A glycine lies exposed on a helix of the target, a GatB/YqeY domain-containing protein from the Microgenomates group. With no side chain of its own, it leaves an opening among its leucine, tyrosine, glutamine and isoleucine neighbours. The binder is a nanobody (VHH), and residues are numbered sequentially along each chain, not by an antibody scheme. Every structure and every effect on binding described here is computed, not measured.

Target sequence: MLSADRIKAEMVAAMKSGDALKVSVLRMLISALGYKQIDVQRDLTDEDVTVVVQNEAKKRREAIESFAKAGRTESVAKEKRELEILQAYLPK

Starting nanobody: QVKLEESGGGLVQAGGSLRLSCAASERSSRILASAWFRQAPGAEREFVAVILAVLGITYYADSVKGRFTISRDNAKVTVYLQMNNLKREDTAVYFCAVSNEFVFSPDEDDYDYWGQGTQVTVSS

In the starting model, the binder's Val54 and Leu55 in CDR2 and Phe102 in CDR3 gather around that glycine, Gly34, while Leu32 in CDR1 meets target Tyr35. Binder residues Ile57, Thr58, Tyr59, Phe104 and Pro106 cover a second helical stretch, made of target Lys8, Met11, Val12 and Met15. Salt bridges join binder Asp62 to target Lys16 and binder Asp110 to target Arg27. Each variant is made from, and compared with, the best design so far, called the parent.

The first variant changes Leu32 to Tyr, Ala53 to Pro and Val54 to Leu, and it is a better predicted binder. Tyr32 keeps the contact with target Tyr35 and extends to Ile38. Leu54 gives up the valine's packing against target Gly34 and Gln37, resting instead on Ile38 and making a backbone hydrogen bond to Gln37, a residue that binder Leu55 lets go. Position 53 has no steady contact before or after. Covering the hydrophobic Ile38 may be the gain, though no single change can be credited here. All three are carried forward.

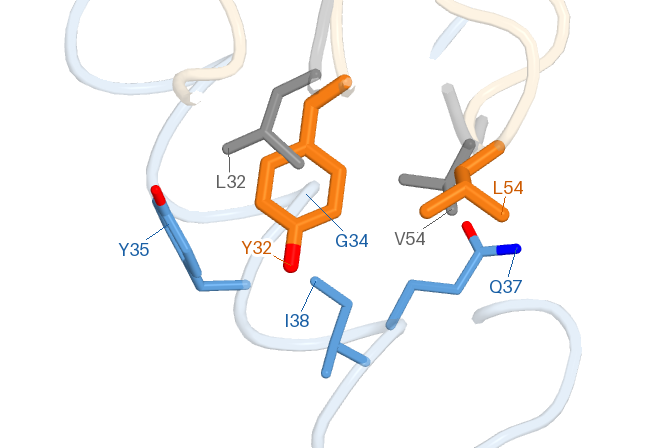
Val54 to Leu and Leu32 to Tyr, with old side chains in gray, new ones in orange, and target Gly34, Tyr35, Gln37 and Ile38 in blue. Throughout, dashed lines are the polar contacts of just the one model drawn; the description keeps to bonds found in a majority of the models.

Changing Leu55 to Ser in CDR2 gives a variant that scores far below the parent. The leucine lies against target Leu33 and Gly34, whereas with serine the model cannot place the nanobody reliably. A small polar side chain probably makes a poor cover for this nonpolar part of the helix.

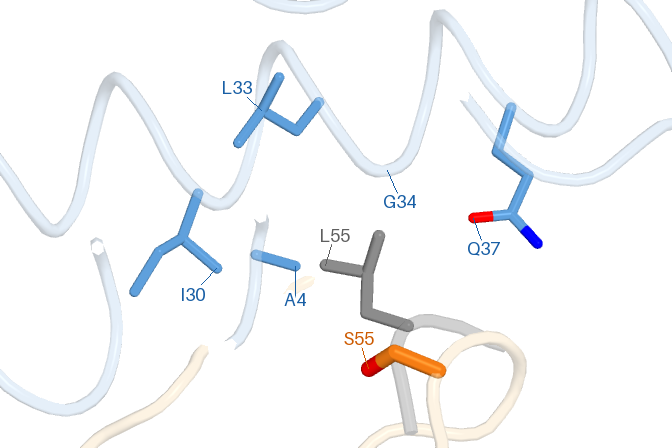
Leu55 to Ser, laid onto the parent's pose, with target Ala4, Ile30, Leu33, Gly34 and Gln37.

With Phe104 to Leu in CDR3, the modelled interface improves. In the parent, the ring contacts target Lys8, Met11 and Ile30, and the leucine keeps Lys8 and Ile30 but drops Met11. Elsewhere, binder Leu54 trades its hydrogen bond to target Gln37 for packing against it. The smaller side chain may fit more easily, but the contacts alone do not explain the gain. This variant becomes the parent.

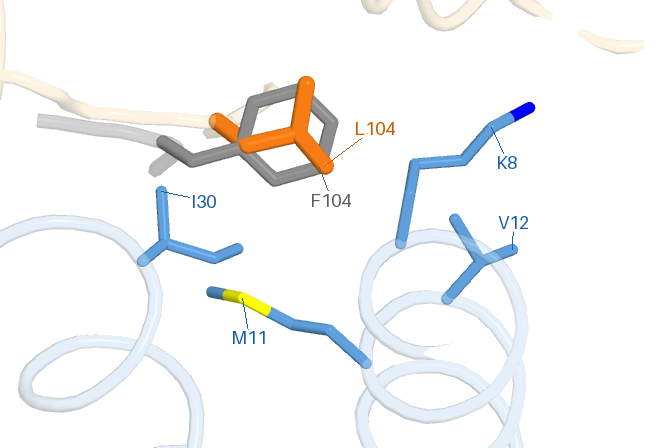
Phe104 to Leu, beside target Lys8, Met11, Val12 and Ile30.

The same substitution nearby in CDR3, Phe102 to Leu, makes a far poorer predicted binder. Phe102 spans target Ser31, Gly34, Tyr35 and Ile38, and the leucine variant has no dependable binding mode. A broad, flat ring can lie close to a helix where glycine leaves room, which a branched side chain presumably cannot imitate.

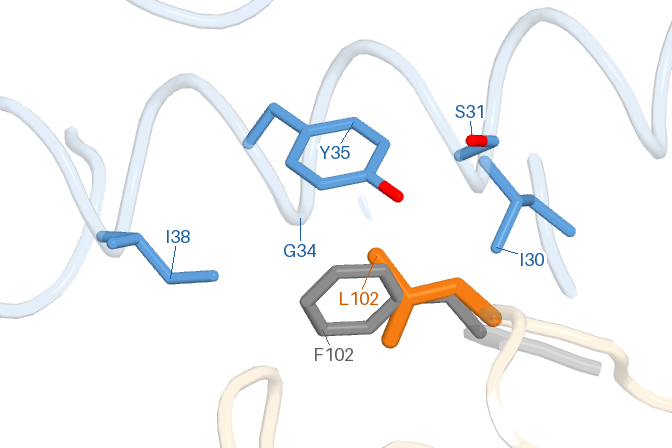
Phe102 to Leu, with target Ile30, Ser31, Gly34, Tyr35 and Ile38.

Returning Tyr32 to Leu in CDR1 scores below the parent. The tyrosine rests on target Tyr35 and Ile38, while the leucine only grazes Tyr35. Binder Leu54 and Leu55 rearrange their contacts with target Gln37 without making up the difference. This isolates one of the first variant's changes and suggests that the ring's longer reach is useful, so Tyr32 stays.

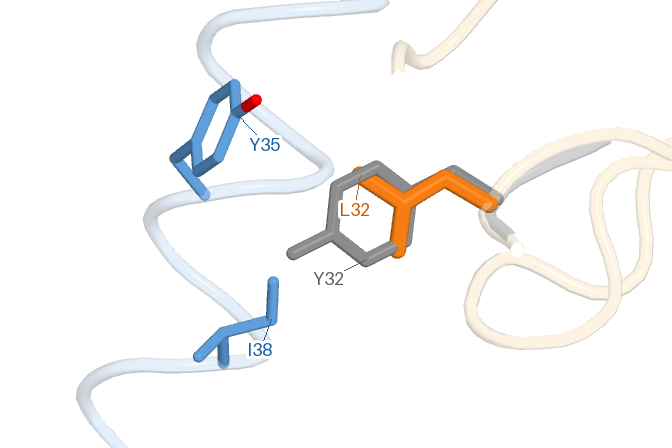
Tyr32 to Leu, next to target Tyr35 and Ile38.

A variant combining Leu52 to Phe, Leu54 to Gly and Gly56 to Asp, all in CDR2, is much less likely to bind, by the model. In the parent, Leu54 lies against target Gln37 and Ile38, while Leu52 and Gly56 just brush target Ile30 and Asp5 respectively. No trustworthy complex emerges afterwards. Crowding at 52, lost packing at 54 and an acid placed near target Asp5 are all plausible causes, and they cannot be separated.

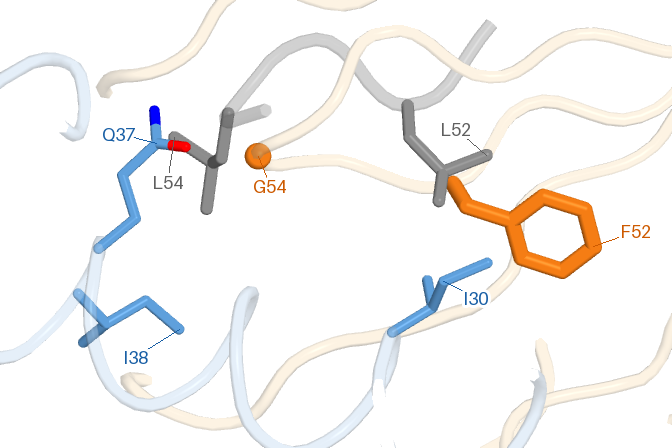
Leu54 to Gly and Leu52 to Phe, with target Ile30, Gln37 and Ile38.

When the change is Tyr59 to Lys, at the end of CDR2, the modelled interface deteriorates sharply. The tyrosine covers target Val12 and Met15, and with lysine the nanobody's position becomes uncertain. Those target side chains are hydrophobic and target Lys16 is close by, so a flexible, positively charged residue is probably a poor match on both counts.

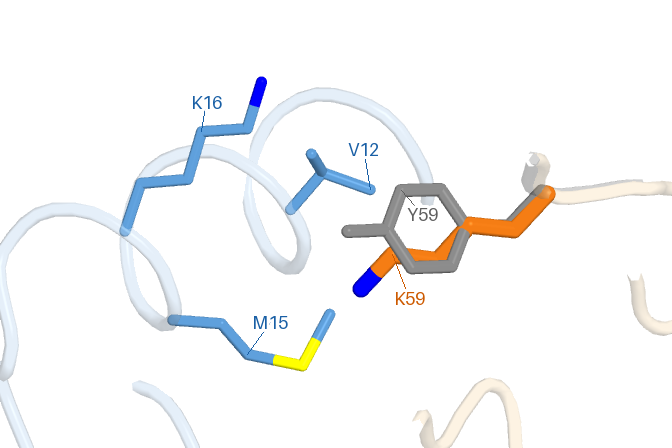
Tyr59 to Lys, laid onto the parent's pose, with target Val12, Met15 and Lys16.

Tyr59 to Phe yields a poorer predicted binder. The ring still sits on target Val12 and Met15, but the salt bridge from framework Asp62 to target Lys16 disappears, and binder Leu54 switches from packing to hydrogen bonding at target Gln37. Since only the hydroxyl is removed, it may help to organise the polar edge of this patch, although it shows no hydrogen bond to the target itself.

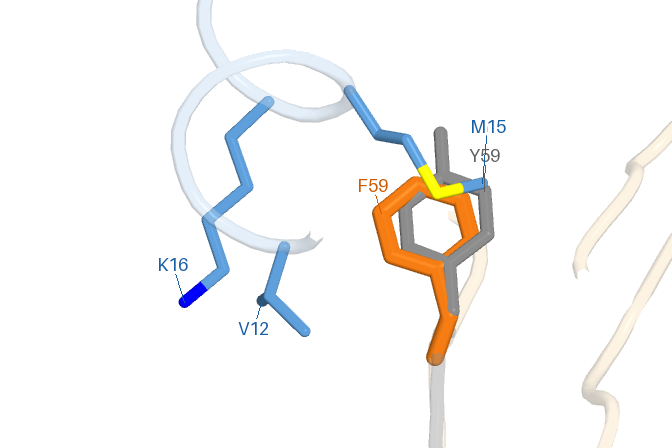
Tyr59 to Phe, with the parent laid onto the variant's pose, beside target Val12, Met15 and Lys16.

Changing Leu54 to Pro in CDR2 puts the variant far below the parent. The leucine's packing against target Gln37 and Ile38 is lost. In exchange, both Pro54 and binder Leu55 form backbone hydrogen bonds to Gln37, and Leu55 also rests against it. The added bonds apparently do not repay the lost hydrophobic contact, and proline may also constrain the loop unfavourably.

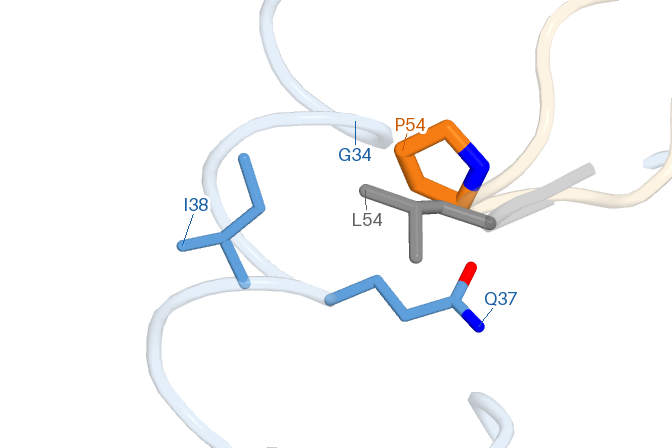
Leu54 to Pro, with target Gly34, Gln37 and Ile38.

Leu52 to Ile, also in CDR2, scores about level with the parent. Either side chain makes only glancing contact with target Ile30, so moving the branch point seems to matter little. The parent keeps Leu52.

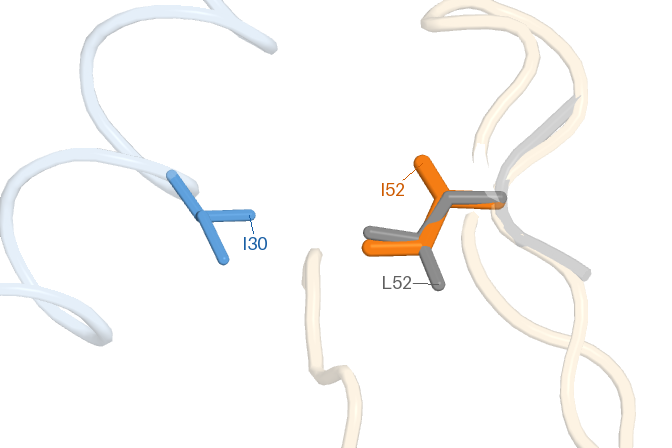
Leu52 to Ile, near target Ile30.

With Ile57 to Phe in CDR2, the nanobody is more likely to bind, by the model. The isoleucine contacts target Ala4 and Lys8, and the phenylalanine keeps both while also reaching Ile30. Binder Leu104 loses its own contact with that residue, and binder Leu54 goes from packing against target Gln37 to a backbone hydrogen bond with it. The larger ring plausibly fills the space between the target's two helical stretches, alongside the nonpolar stem of Lys8. Phe57 is carried forward.

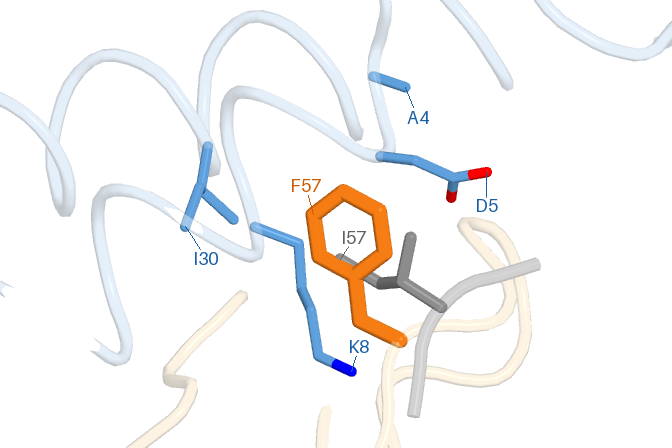
Ile57 to Phe, among target Ala4, Asp5, Lys8 and Ile30.

Phe102 to Tyr in CDR3 gives a much poorer predicted binder than this new parent. The ring stays on target Ser31, Gly34 and Tyr35 and gains a hydrogen bond to the backbone of Gly34, but it no longer meets Ile38. Accommodating the hydroxyl may shift the ring or bury a polar group at a cost that the new bond does not cover.

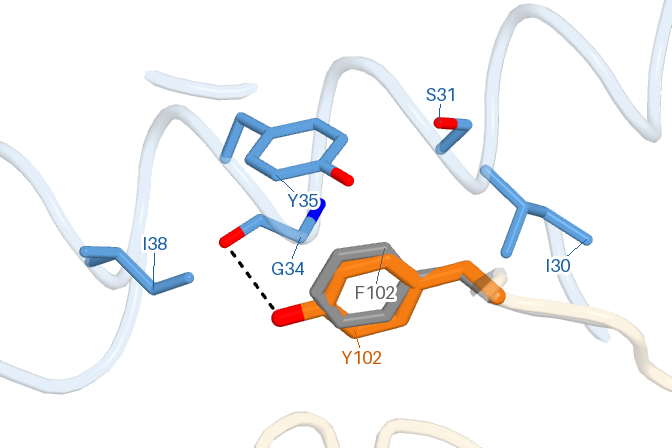
Phe102 to Tyr, with target Ile30, Ser31, Gly34, Tyr35 and Ile38.

On changing Phe102 to Gln, the modelled interface deteriorates greatly. Glutamine retains the contacts with target Ser31 and Gly34 but loses Tyr35 and Ile38. A slender polar side chain appears unable to replace the ring against these larger, hydrophobic neighbours of the glycine.

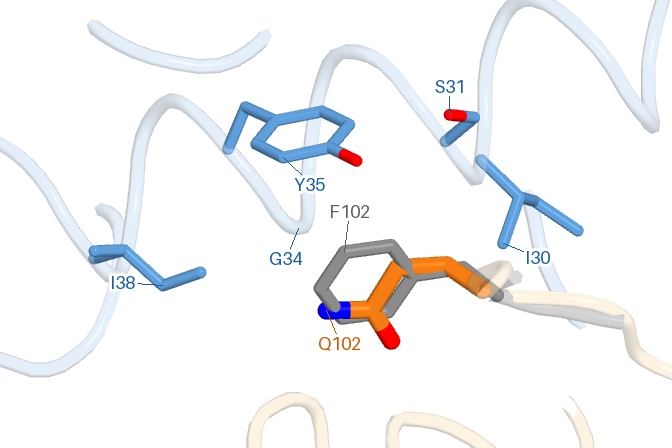
Phe102 to Gln, beside target Ile30, Ser31, Gly34, Tyr35 and Ile38.

The variant with Phe57 to Gln in CDR2 scores far below the parent. The ring's contacts with target Ala4, Lys8 and Ile30 give way to a complex that the model cannot settle. Both isoleucine and phenylalanine support a defined interface here, which suggests that the position needs hydrophobic character first and benefits from size second.

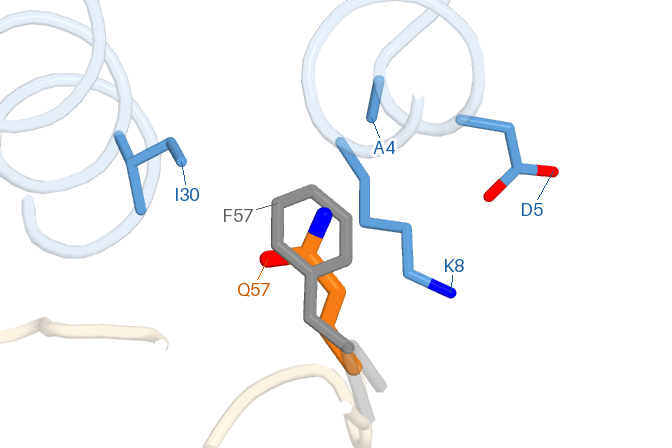
Phe57 to Gln, laid onto the parent's pose, with target Ala4, Asp5, Lys8 and Ile30.

Tyr59 to Leu makes the nanobody less likely to bind, by the model. Leucine only skims target Val12 and Met15, which the tyrosine covers, and the salt bridge from binder Asp62 to target Lys16 is lost. Binder Leu104 gains contact with target Lys8 and Met11, and binder Pro106 with target Met15, but this does not compensate. Hydrophobicity alone seems insufficient at position 59.

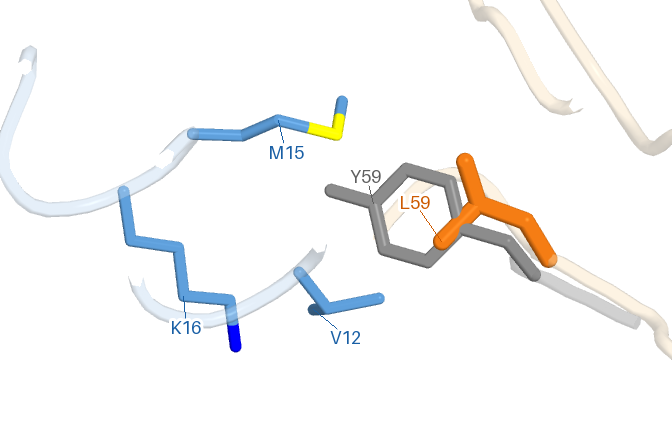
Tyr59 to Leu, with target Val12, Met15 and Lys16.

Changing Asp110 to Asn in CDR3 leaves predicted binding essentially unchanged. The salt bridge to target Arg27 dwindles to a faint contact once the charge is removed. That pairing seems to contribute little, perhaps because binder Glu101 also pairs with Arg27 in the parent. Asp110 is retained.

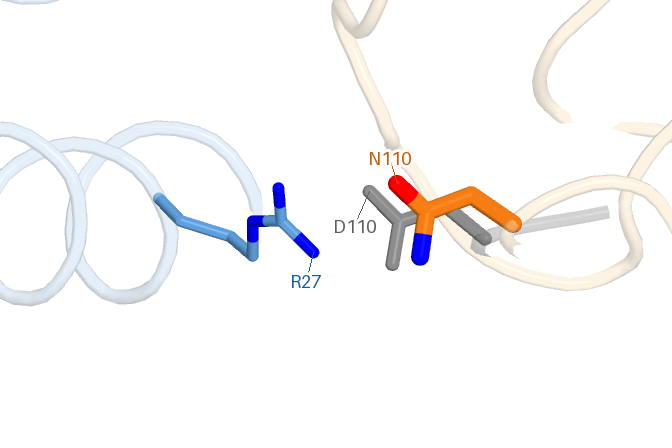
Asp110 to Asn, next to target Arg27.

Together, Tyr59 to Arg in CDR2 and Glu101 to Arg and Asp110 to Ser in CDR3 produce a far poorer predicted binder. In the parent, Tyr59 covers target Val12 and Met15, and both acids form salt bridges with target Arg27. The variant has no reliable placement. It brings positive charge towards target Lys16 and Arg27, which may repel it, but given the result with lysine at 59, the change there could be enough alone.

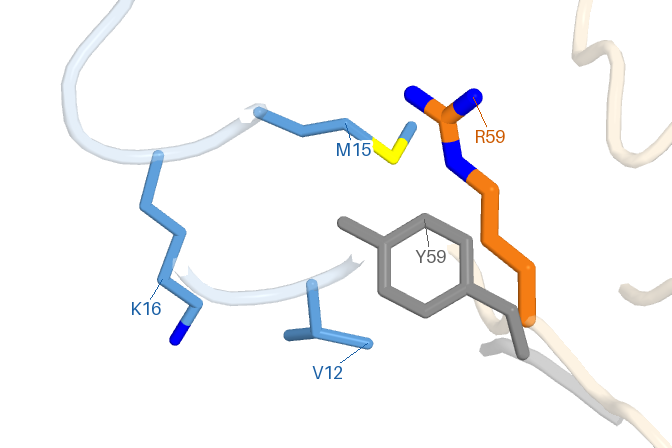
Tyr59 to Arg, with target Val12, Met15 and Lys16.

A variant carrying Leu52 to Met and Thr58 to Met in CDR2, with Phe102 to His in CDR3, scores below the parent. Met52 settles against target Ile30, which the leucine hardly reaches. Met58 keeps the hydrogen bond to target Lys8, as suits a bond made through the backbone. His102 holds target Ser31, Gly34 and Tyr35 but misses Ile38. The drop is smaller than with the other replacements of Phe102, possibly because histidine is a compact flat ring, or because a methionine offsets part of the loss.

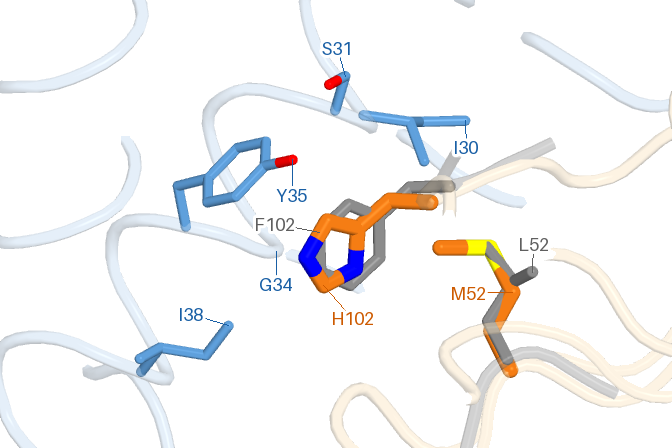
Phe102 to His and Leu52 to Met, with target Ile30, Ser31, Gly34, Tyr35 and Ile38.

With Leu55 to Ala, Phe57 to His and Tyr59 to Asp, all in CDR2, the modelled interface deteriorates severely. In the parent, Leu55 meets target Leu33, Gly34 and Gln37, Phe57 meets target Ala4, Lys8 and Ile30, and Tyr59 meets target Val12 and Met15. The model finds no convincing arrangement for the variant. Making all three smaller or more polar probably strips away much of the loop's hydrophobic face, though each change's share is unknown.

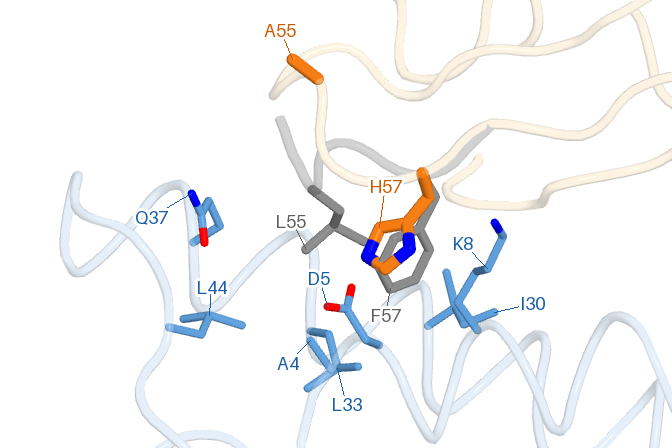
Phe57 to His and Leu55 to Ala, laid onto the parent's pose, with target Ala4, Asp5, Lys8, Ile30, Leu33, Gln37 and Leu44.

The best design overall is the variant that introduces Phe57. It differs from the start by Leu32 to Tyr, Ala53 to Pro, Val54 to Leu, Ile57 to Phe and Phe104 to Leu. It is a far better predicted binder than the starting nanobody, and its interface is modelled with confidence.

Final nanobody: QVKLEESGGGLVQAGGSLRLSCAASERSSRIYASAWFRQAPGAEREFVAVILPLLGFTYYADSVKGRFTISRDNAKVTVYLQMNNLKREDTAVYFCAVSNEFVLSPDEDDYDYWGQGTQVTVSS

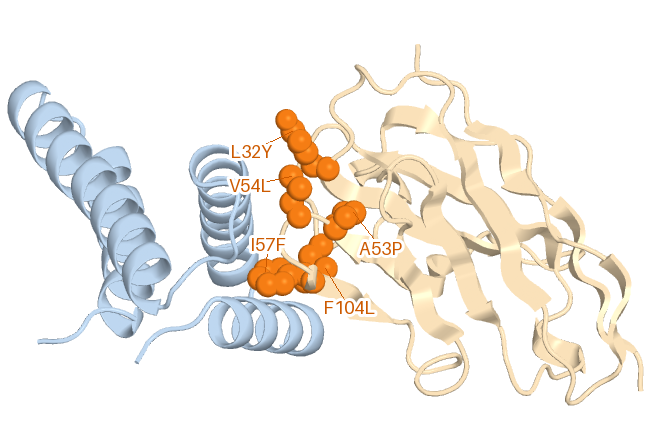
The whole final complex, with the target in pale blue, the binder in pale orange, and side chains that differ from the start as orange spheres.

The predictions favor a binder that lays hydrophobic side chains across both helical stretches of this target. Around target Gly34, they favor phenylalanine at binder position 102 over every alternative tried, with leucine at 55 beside it. Tyr32 and Leu54 join Phe102 on target Ile38, and every variant that loses one of these Ile38 contacts scores lower. Towards the other stretch, they favor a large hydrophobic residue at binder position 57, reaching from target Ala4 and Lys8 to Ile30, and tyrosine at 59 over target Val12 and Met15, with binder Asp62 paired to target Lys16. Leucine is preferred to phenylalanine at binder position 104, for reasons that remain unclear, while isoleucine at 52 and asparagine at 110 are tolerated. The contribution of Pro53 is never isolated.

The changes to avoid, by the model, are small or polar residues at binder positions 55 and 57, charge at 59, proline at 54, and even an added hydroxyl at 102. Where a variant gains hydrogen bonds at the expense of packing against target Ile38, the predictions favor keeping the packing.